Binder design against a gamma-glutamylcyclotransferase

The target was a gamma-glutamylcyclotransferase from Hyphomicrobiales.

Target sequence: MPLYFAYGANMDVAAMTTRCPKSRPLGLARLAGRRFIVMEAGYASVVRDTRTFVHGLLWDLALSDTPALDRYEEVSHGLYRKAVLPVSRRPAGFVQALIYIGSSAREGAPKSGYLENVIASARALGLPALYISHLESLLPTRC

Starting minibinder: AVEYARGLLEDLSVREALEIVAYSALADMAYALDEGDRRLERYVRRAYREMFRFLRRELRKEQ

Predicted complex (target, then binder):
């Protein structure tokens, strides 16, 4: 089974454990050469940017959990495709991982509450402060 | 390590892969130095040296 790199909603360990009960988190990883965006549909995606990283959580995805994860990413969002890309592990290691990538590179406003939850997960995982600041910069201005 | 760089070339040009590996090397070396972990530092240095050697050879093939 491929390893799975989560950079959005599935960094929430509790929610992901419920969705994928036989899968286990493996620690922090990063995807080099990509930049985190909120795509037009309001959910997370990544686009090419050779000078930046996307930080996330690596999962040991159980074979029995793959259909549920695929349904979640297709049913809930409707705009993701699967890819296998090289990622690096913290503190060391290089692996190939399954990644769900949005079909649009056009940026937009996040769905209500979505990005806030992603940021909360990033803080709970201890992702780098500058990366979290980048995520926070994507929040819409409040009135 | 070379397998990681080879994987990048499946989707990217050699020049793009070199840029990615350069930025990754800086980030991983900075982390290893901050941790004071000499084994990690040696591993990082070796891994990225191998990647750069591989990618430089690939770049020369494009000439």
């Amino acid at each position: 089974m491929p390893l799975y790199f989560a950079y959005g909603a599935n960094m929430d360990v509790a929610a992901m454990t419920t969705r994928c009960p036989k899968s286990r988190p493996l620690g922090l990883a990063r995807l080099a050469g990509r930049r985190f965006i909120v795509m037009e549909a309001g959910y997370a995606s990544v686009v090419r940017d050779t000078r930046t990283f996307v930080h996330g959580l690596l999962w040991d995805l159980a074979l029995s959990d793959t259909p549920a994860l695929d349904r979640y990413e297709e049913v809930s969002h409707g705009l993701y495709r699967k890819a296998v890309l090289p990622v690096s592990r913290r503190p060391a290691g290089f692996v190939q991982a399954l990644i769900y990538i949005g079909s649009s590179a056009r940026e937009g406003a996040p769905k209500s509450g979505y990005l806030e939850n992603v940021i909360a997960s990033a803080r709970a995982l201890g992702l780098p402060a500058l990366y979290i600041s980048h995520l926070e910069s994507l929040l819409p201005t409040r009135c | 390590a070379v397998e990681y760089a080879r994987g990048l070339l499946e989707d990217l040009s050699v020049r793009e892969a070199l840029e990615i590996v350069a930025y990754s090397a800086l980030a991983d070396m900075a982390y290893a130095l901050d941790e004071g972990d000499r084994r990690l530092e040696r591993y990082v240095r070796r891994a990225y040296r191998e990647m750069f050697r591989f990618l430089r050879r690939e770049l020369r093939k494009e000439q």

All structures and binding effects described here came from computation, not measurement.

The first mutant, D11N + D28H + Y48->W, seemed to diminish predicted affinity sharply against the starting design, which served as the baseline. Binder D11, in helix 1, had formed salt bridges with target R34 and R48, while D28, in helix 2, had paired with target R30. Binder Y48, in helix 3, had rested on target F94. The mutant had no reliable pose. Removing two negative charges opposite arginines was a plausible cause, though the bulkier tryptophan could also have contributed.

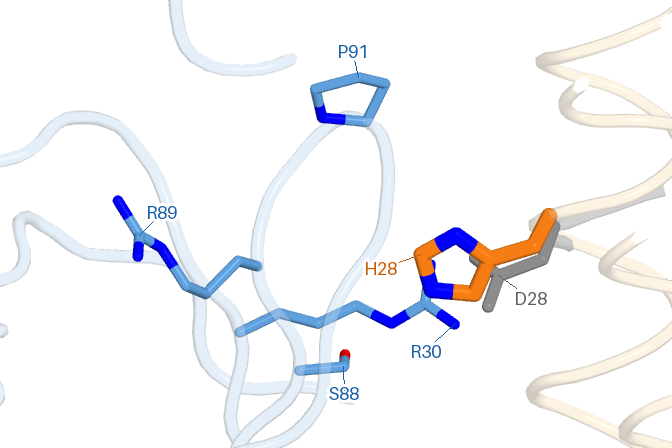
Binder D28->H, overlaid on the baseline pose near target R30, R89 and P91, with the old side chain gray, the new one orange and target residues blue. These views use one predicted model apiece and draw its polar contacts as dashes; only those that persist from model to model count as bonds in the text.

Against the baseline, E16->H + Y31->W likely lost on predicted binding. Both positions lay in binder helix 2, where E16 had packed against target T50, and Y31 against target R90 and P91. The mutant could not be placed with confidence, so neither the lost charge nor the larger ring could be singled out.

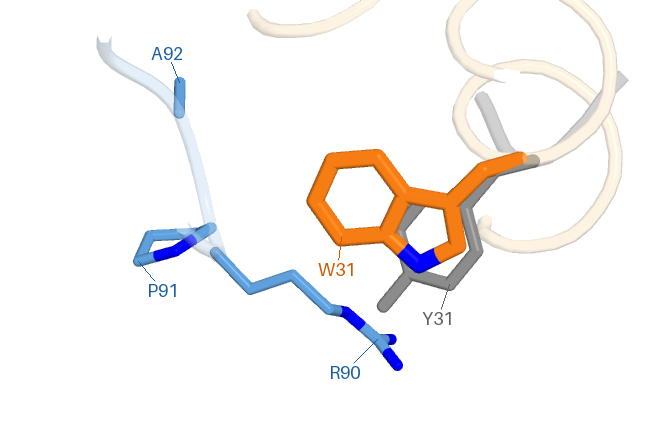
Binder Y31->W beside target R90, P91 and A92.

L8->E + I20->V + A27->L in the binder produced much looser modelled binding than the baseline. L8 had touched target P86, I20 had covered target A32, G33 and T50, and A27 had sat against target F53. No dependable pose emerged. Adding charge to one nonpolar contact, shortening another and crowding a third could each have spoiled the fit.

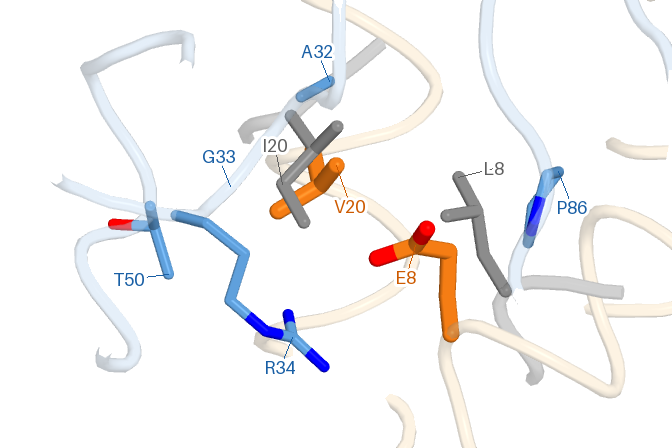
Binder I20->V and L8->E near target A32, G33, T50 and P86.

The L8->Y + Y23->E change seemed to do nothing to predicted binding, and the baseline stayed. Binder Y8 packed on target P86 as leucine had, and E23 took over the tyrosine's packing against target R51, without forming a salt bridge. Binder A47 gained contact with target F94, while D11, E16 and E19 gave up some of their contacts. Neither edited position appeared to require its original side chain.

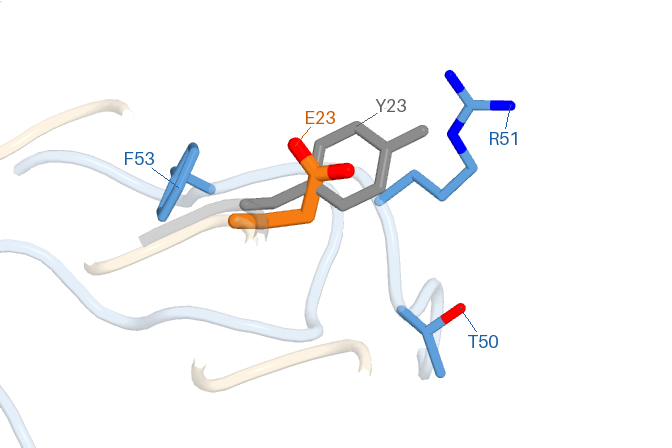
Binder Y23->E beside target T50, R51 and F53.

I20->L + D28->N + Y48->M seemed to reduce computed affinity greatly. Binder I20 had fitted against target A32, G33 and T50, D28 had bridged to target R30, and Y48 had met target F94. The new pose was too uncertain to read. Even conservative edits carry risks: leucine branches differently from isoleucine, and asparagine keeps aspartate's shape without its charge. Methionine also removed an aromatic ring, leaving the cause unresolved.

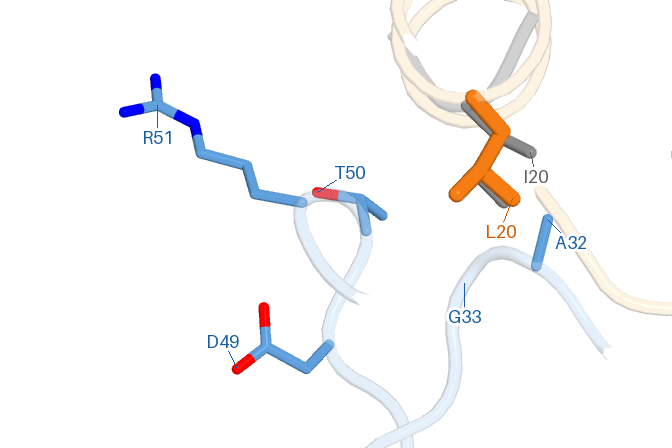
Binder I20->L, overlaid on the baseline pose near target A32, G33 and T50.

Against the baseline, D11->E + E16->Y + D28->R likely lost on modelled binding by a wide margin. The edits lengthened the binder acid facing target R34 and R48, put a ring beside target T50, and reversed the charge facing target R30. No credible pose remained. Repulsion between arginines was an obvious suspect, but with three edits it remained an inference.

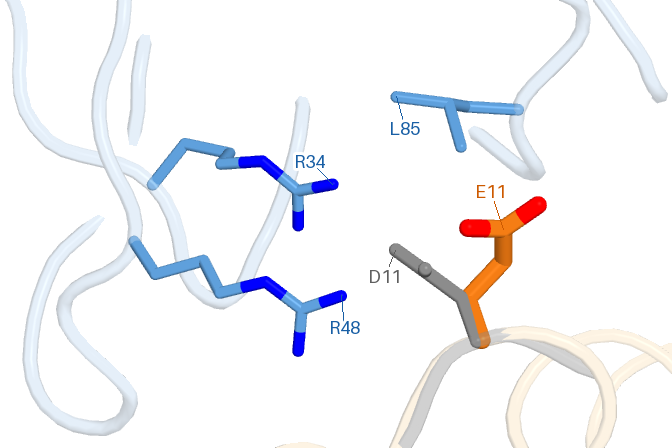
Binder D11->E, overlaid on the baseline pose near target R34, R48 and L85.

Y4->H + E19->M produced far looser predicted binding than the baseline. Y4, in binder helix 1, had spread across target P86, V87 and F94. E19, in helix 2, had made a hydrogen bond to target T50 and a salt bridge with R51. The mutant found no settled pose. Histidine offers less nonpolar surface and methionine cannot replace a carboxylate, so either edit might have mattered.

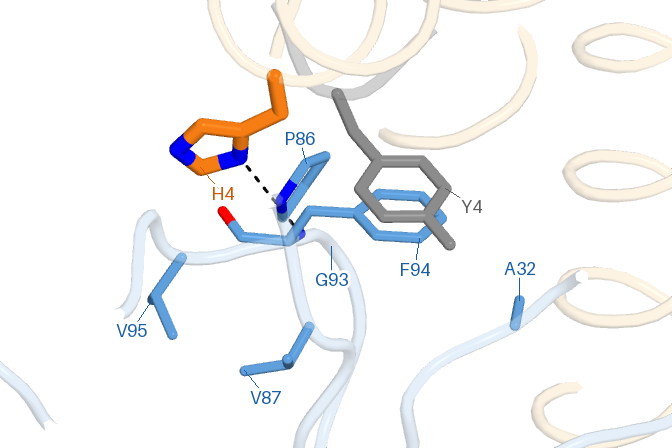
Binder Y4->H beside target P86, V87 and F94.

The A1->S + S24->E change seemed to help predicted binding, and this mutant became the baseline. Binder S24, in helix 2, had only grazed target R30, A32 and F53. Glutamate reached far enough to form a salt bridge with R30, pack on F53 and hydrogen-bond to S88. At the binder's tip, S1 just brushed target F94, which alanine had not. Elsewhere, binder E16 replaced D11 as the salt-bridge partner of target R48. The new glutamate contacts suggested an explanation, although neither edit was tested alone.

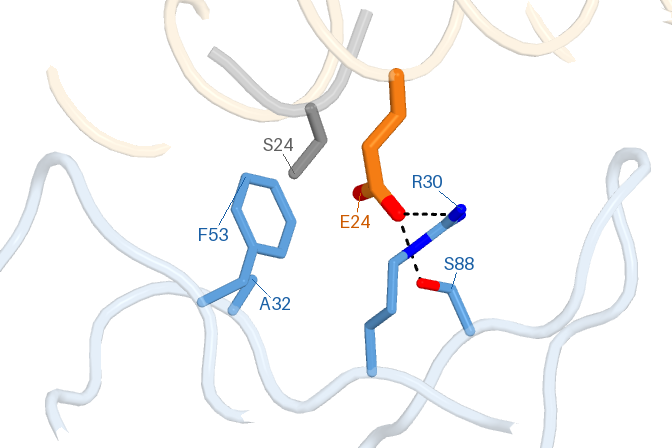
Binder S24->E among target R30, A32, F53 and S88.

E19->R + Y23->N seemed to leave computed affinity intact, and neither edit was kept. Binder R19 exchanged the salt bridge with target R51 for packing against it and a hydrogen bond to the backbone of target T50, at the price of bringing like charges together. Binder N23 lost the tyrosine's contact, by then with target F53, and made no steady replacement. The salt bridge to R51 therefore looked dispensable.

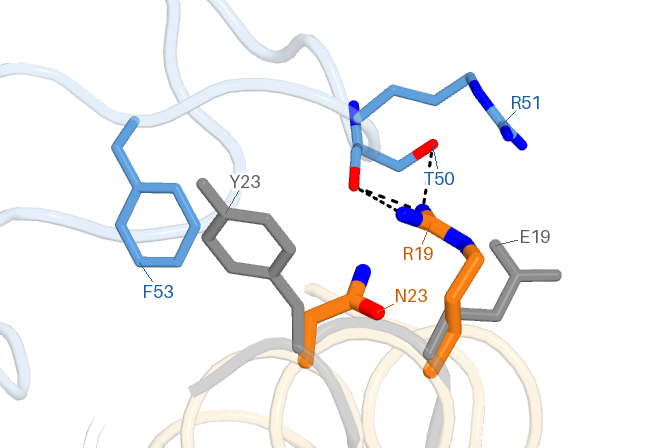
Binder E19->R and Y23->N near target T50, R51 and F53.

Against the baseline, E19->R + Y23->N + Y31->E likely lost heavily on predicted binding. Since the first two edits had tied together, the drop pointed to Y31->E, at least in this combination. Binder Y31 had packed on target P91, and the mutant had no trustworthy pose. A charged glutamate was probably a poor substitute for an aromatic face beside proline's nonpolar ring.

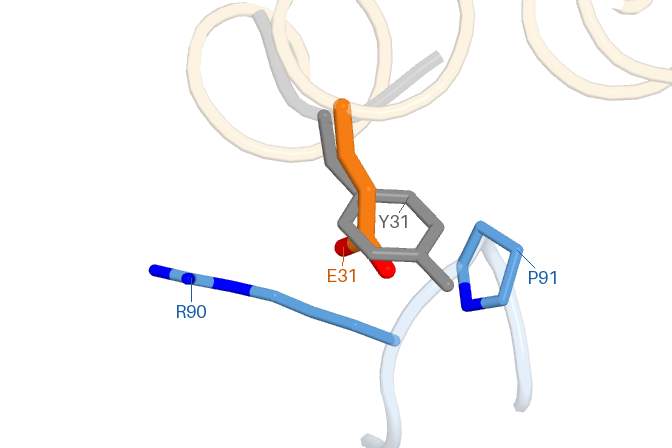
Binder Y31->E beside target R90 and P91.

L8->E + Y31->S + L40->M produced much weaker modelled binding than the baseline. Binder L8 had lightly touched target A32 and P86, while Y31 and the helix 3 residue L40 had both leaned on target P91. The placement was again uncertain. Disturbing both partners of that proline may have been costly, but L8->E had also appeared in an earlier losing mutant.

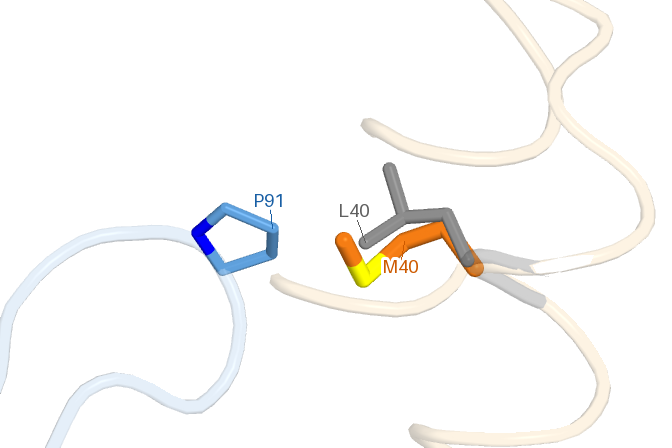
Binder L40->M, overlaid on the baseline pose beside target P91.

The L12->F + A47->T change seemed to improve predicted binding, and both edits entered the baseline. In the binder loop after helix 1, leucine had reached only target T50, whereas phenylalanine also covered G33, R34 and R48. Flat aromatic rings generally lie well against arginine side chains. In binder helix 3, threonine packed on target F94, where alanine had made no steady contact. Binder E19 also regained its hydrogen bond to target T50, although I20 and Y23 slipped off target F53. Both larger side chains plausibly filled unused space.

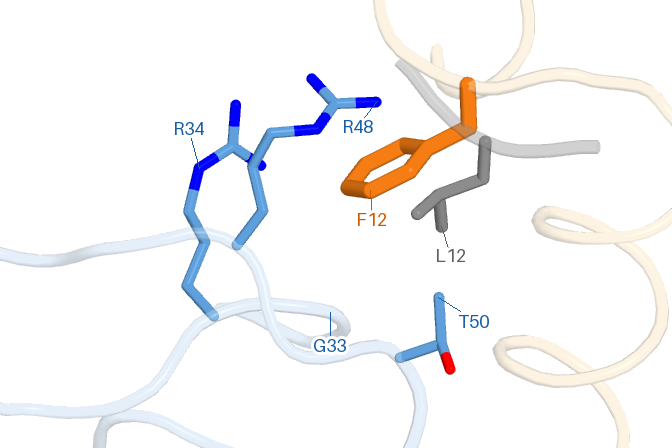
Binder L12->F against target G33, R34, R48 and T50.

L18->R + Y23->N + E24->S seemed to enhance computed affinity, and this mutant became the baseline. Binder position 18 had no steady target contact before or after. N23 traded the tyrosine's packing on target R51 for a hydrogen bond to the backbone of T50, a suitable partner for a short amide. Restoring binder S24 gave up the glutamate's bonds to target R30 and S88, and binder E19 lost its hold on target R51. These contacts did not readily explain the gain, but they suggested that E24 was not essential.

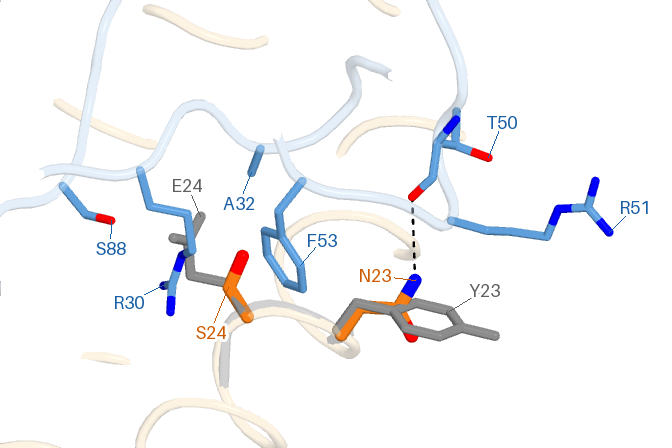
Binder E24->S and Y23->N near target R30, T50, R51 and F53.

Against the baseline, E10->R + V44->Y likely tied on predicted binding and was not carried forward. Neither original binder residue had made steady contact. R10 now skimmed target Q96, and Y44 hydrogen-bonded to the backbone of target P91, while binder Y31 lost its packing on R90 and P91. The new hydrogen bond may simply have offset the lost packing.

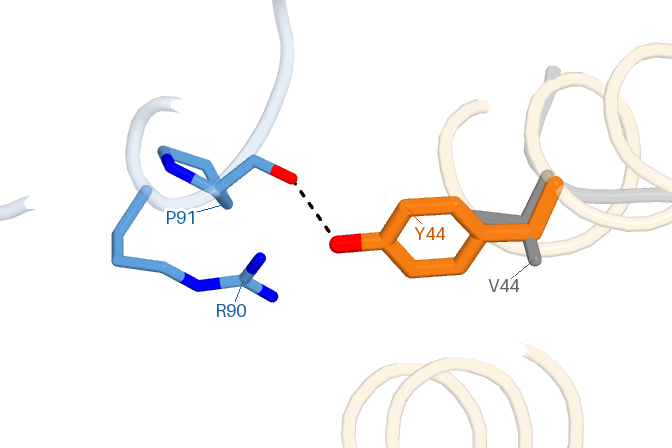
Binder V44->Y near target R90 and P91.

I20->Q + Y43->M produced far looser computed binding, so the baseline stayed. Binder Q20 still touched target A32, G33 and T50, but brought a polar amide to a largely nonpolar patch. Binder M43 only grazed target P91 and A92, where tyrosine had packed on A92. Binder Y4, F12 and A27 also lost contact with target V87, R34 and F53, respectively. Poorer chemical matching and poorer packing may both have contributed.

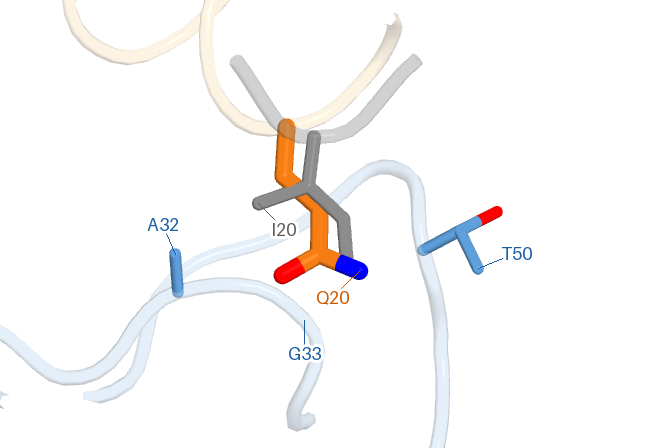
Binder I20->Q against target A32, G33 and T50.

The L8->Q + S24->Y change seemed to hurt predicted binding badly and was not kept. Binder Q8 brushed target P86 much as leucine had. Y24, unlike the small serine, hydrogen-bonded to the backbone of target R30 and A32 and packed on A32, F53, S88 and F94. Yet binder Y4, A27 and T47 came away from target V87, F53 and F94, respectively. The large ring may have pushed its neighbours out of place, though the glutamine could not be excluded. Added contacts had not guaranteed a better design.

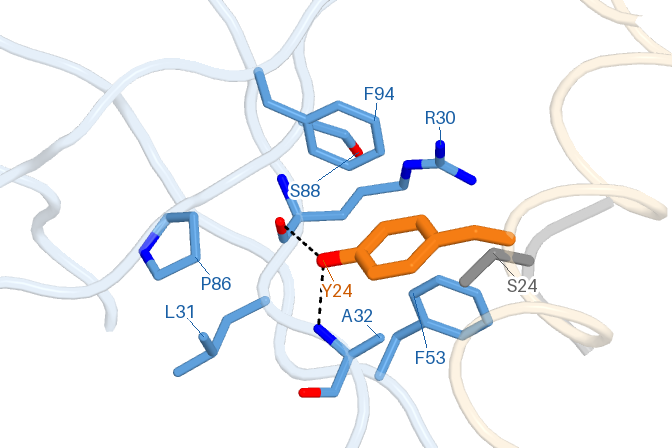
Binder S24->Y among target R30, A32, F53, S88 and F94.

The best design overall therefore carried A1->S + L12->F + L18->R + Y23->N + A47->T, with position 24 back at serine. It was predicted to bind far better than the start, with a confidently modelled interface.

Final sequence: SVEYARGLLEDFSVREAREIVANSALADMAYALDEGDRRLERYVRRTYREMFRFLRRELRKEQ

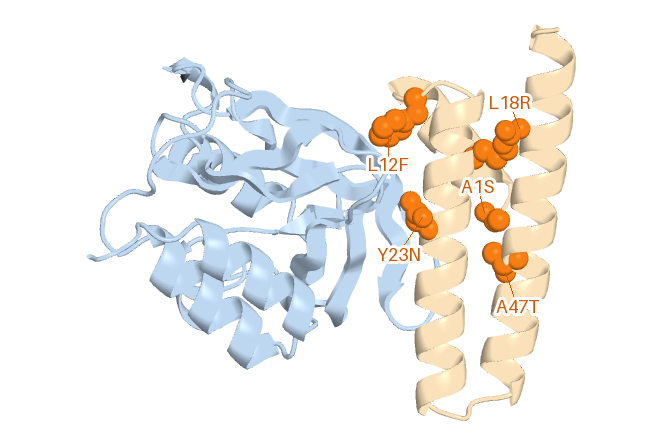
The final complex, with the target pale blue, the binder pale orange and side chains that differ from the start as orange spheres.

The predictions favored a binder that met this target's arginines with acids: D11 for target R34, E16 for target R48, and D28 for target R30 and R90. They also favored nonpolar packing, with aromatic Y4 on target P86, V87 and F94, aromatic F12 over target G33, R34, R48 and T50, and branched I20 on target A32 and G33. Small A27 sat against target F53, binder Y31, L40 and Y43 covered target P91 and A92, and binder T47 and M51 met target F94. Polar binder residues E19 and N23 supplied hydrogen bonds to target T50.

The predictions disfavored mutants that removed the acid at binder position 28, replaced I20 or Y31, put glutamate or glutamine at position 8, or placed tyrosine at position 24, where serine and glutamate had both been accommodated. Because edits came in groups, most of these preferences remained inferences, with the clearest warning attached to glutamate at binder position 31.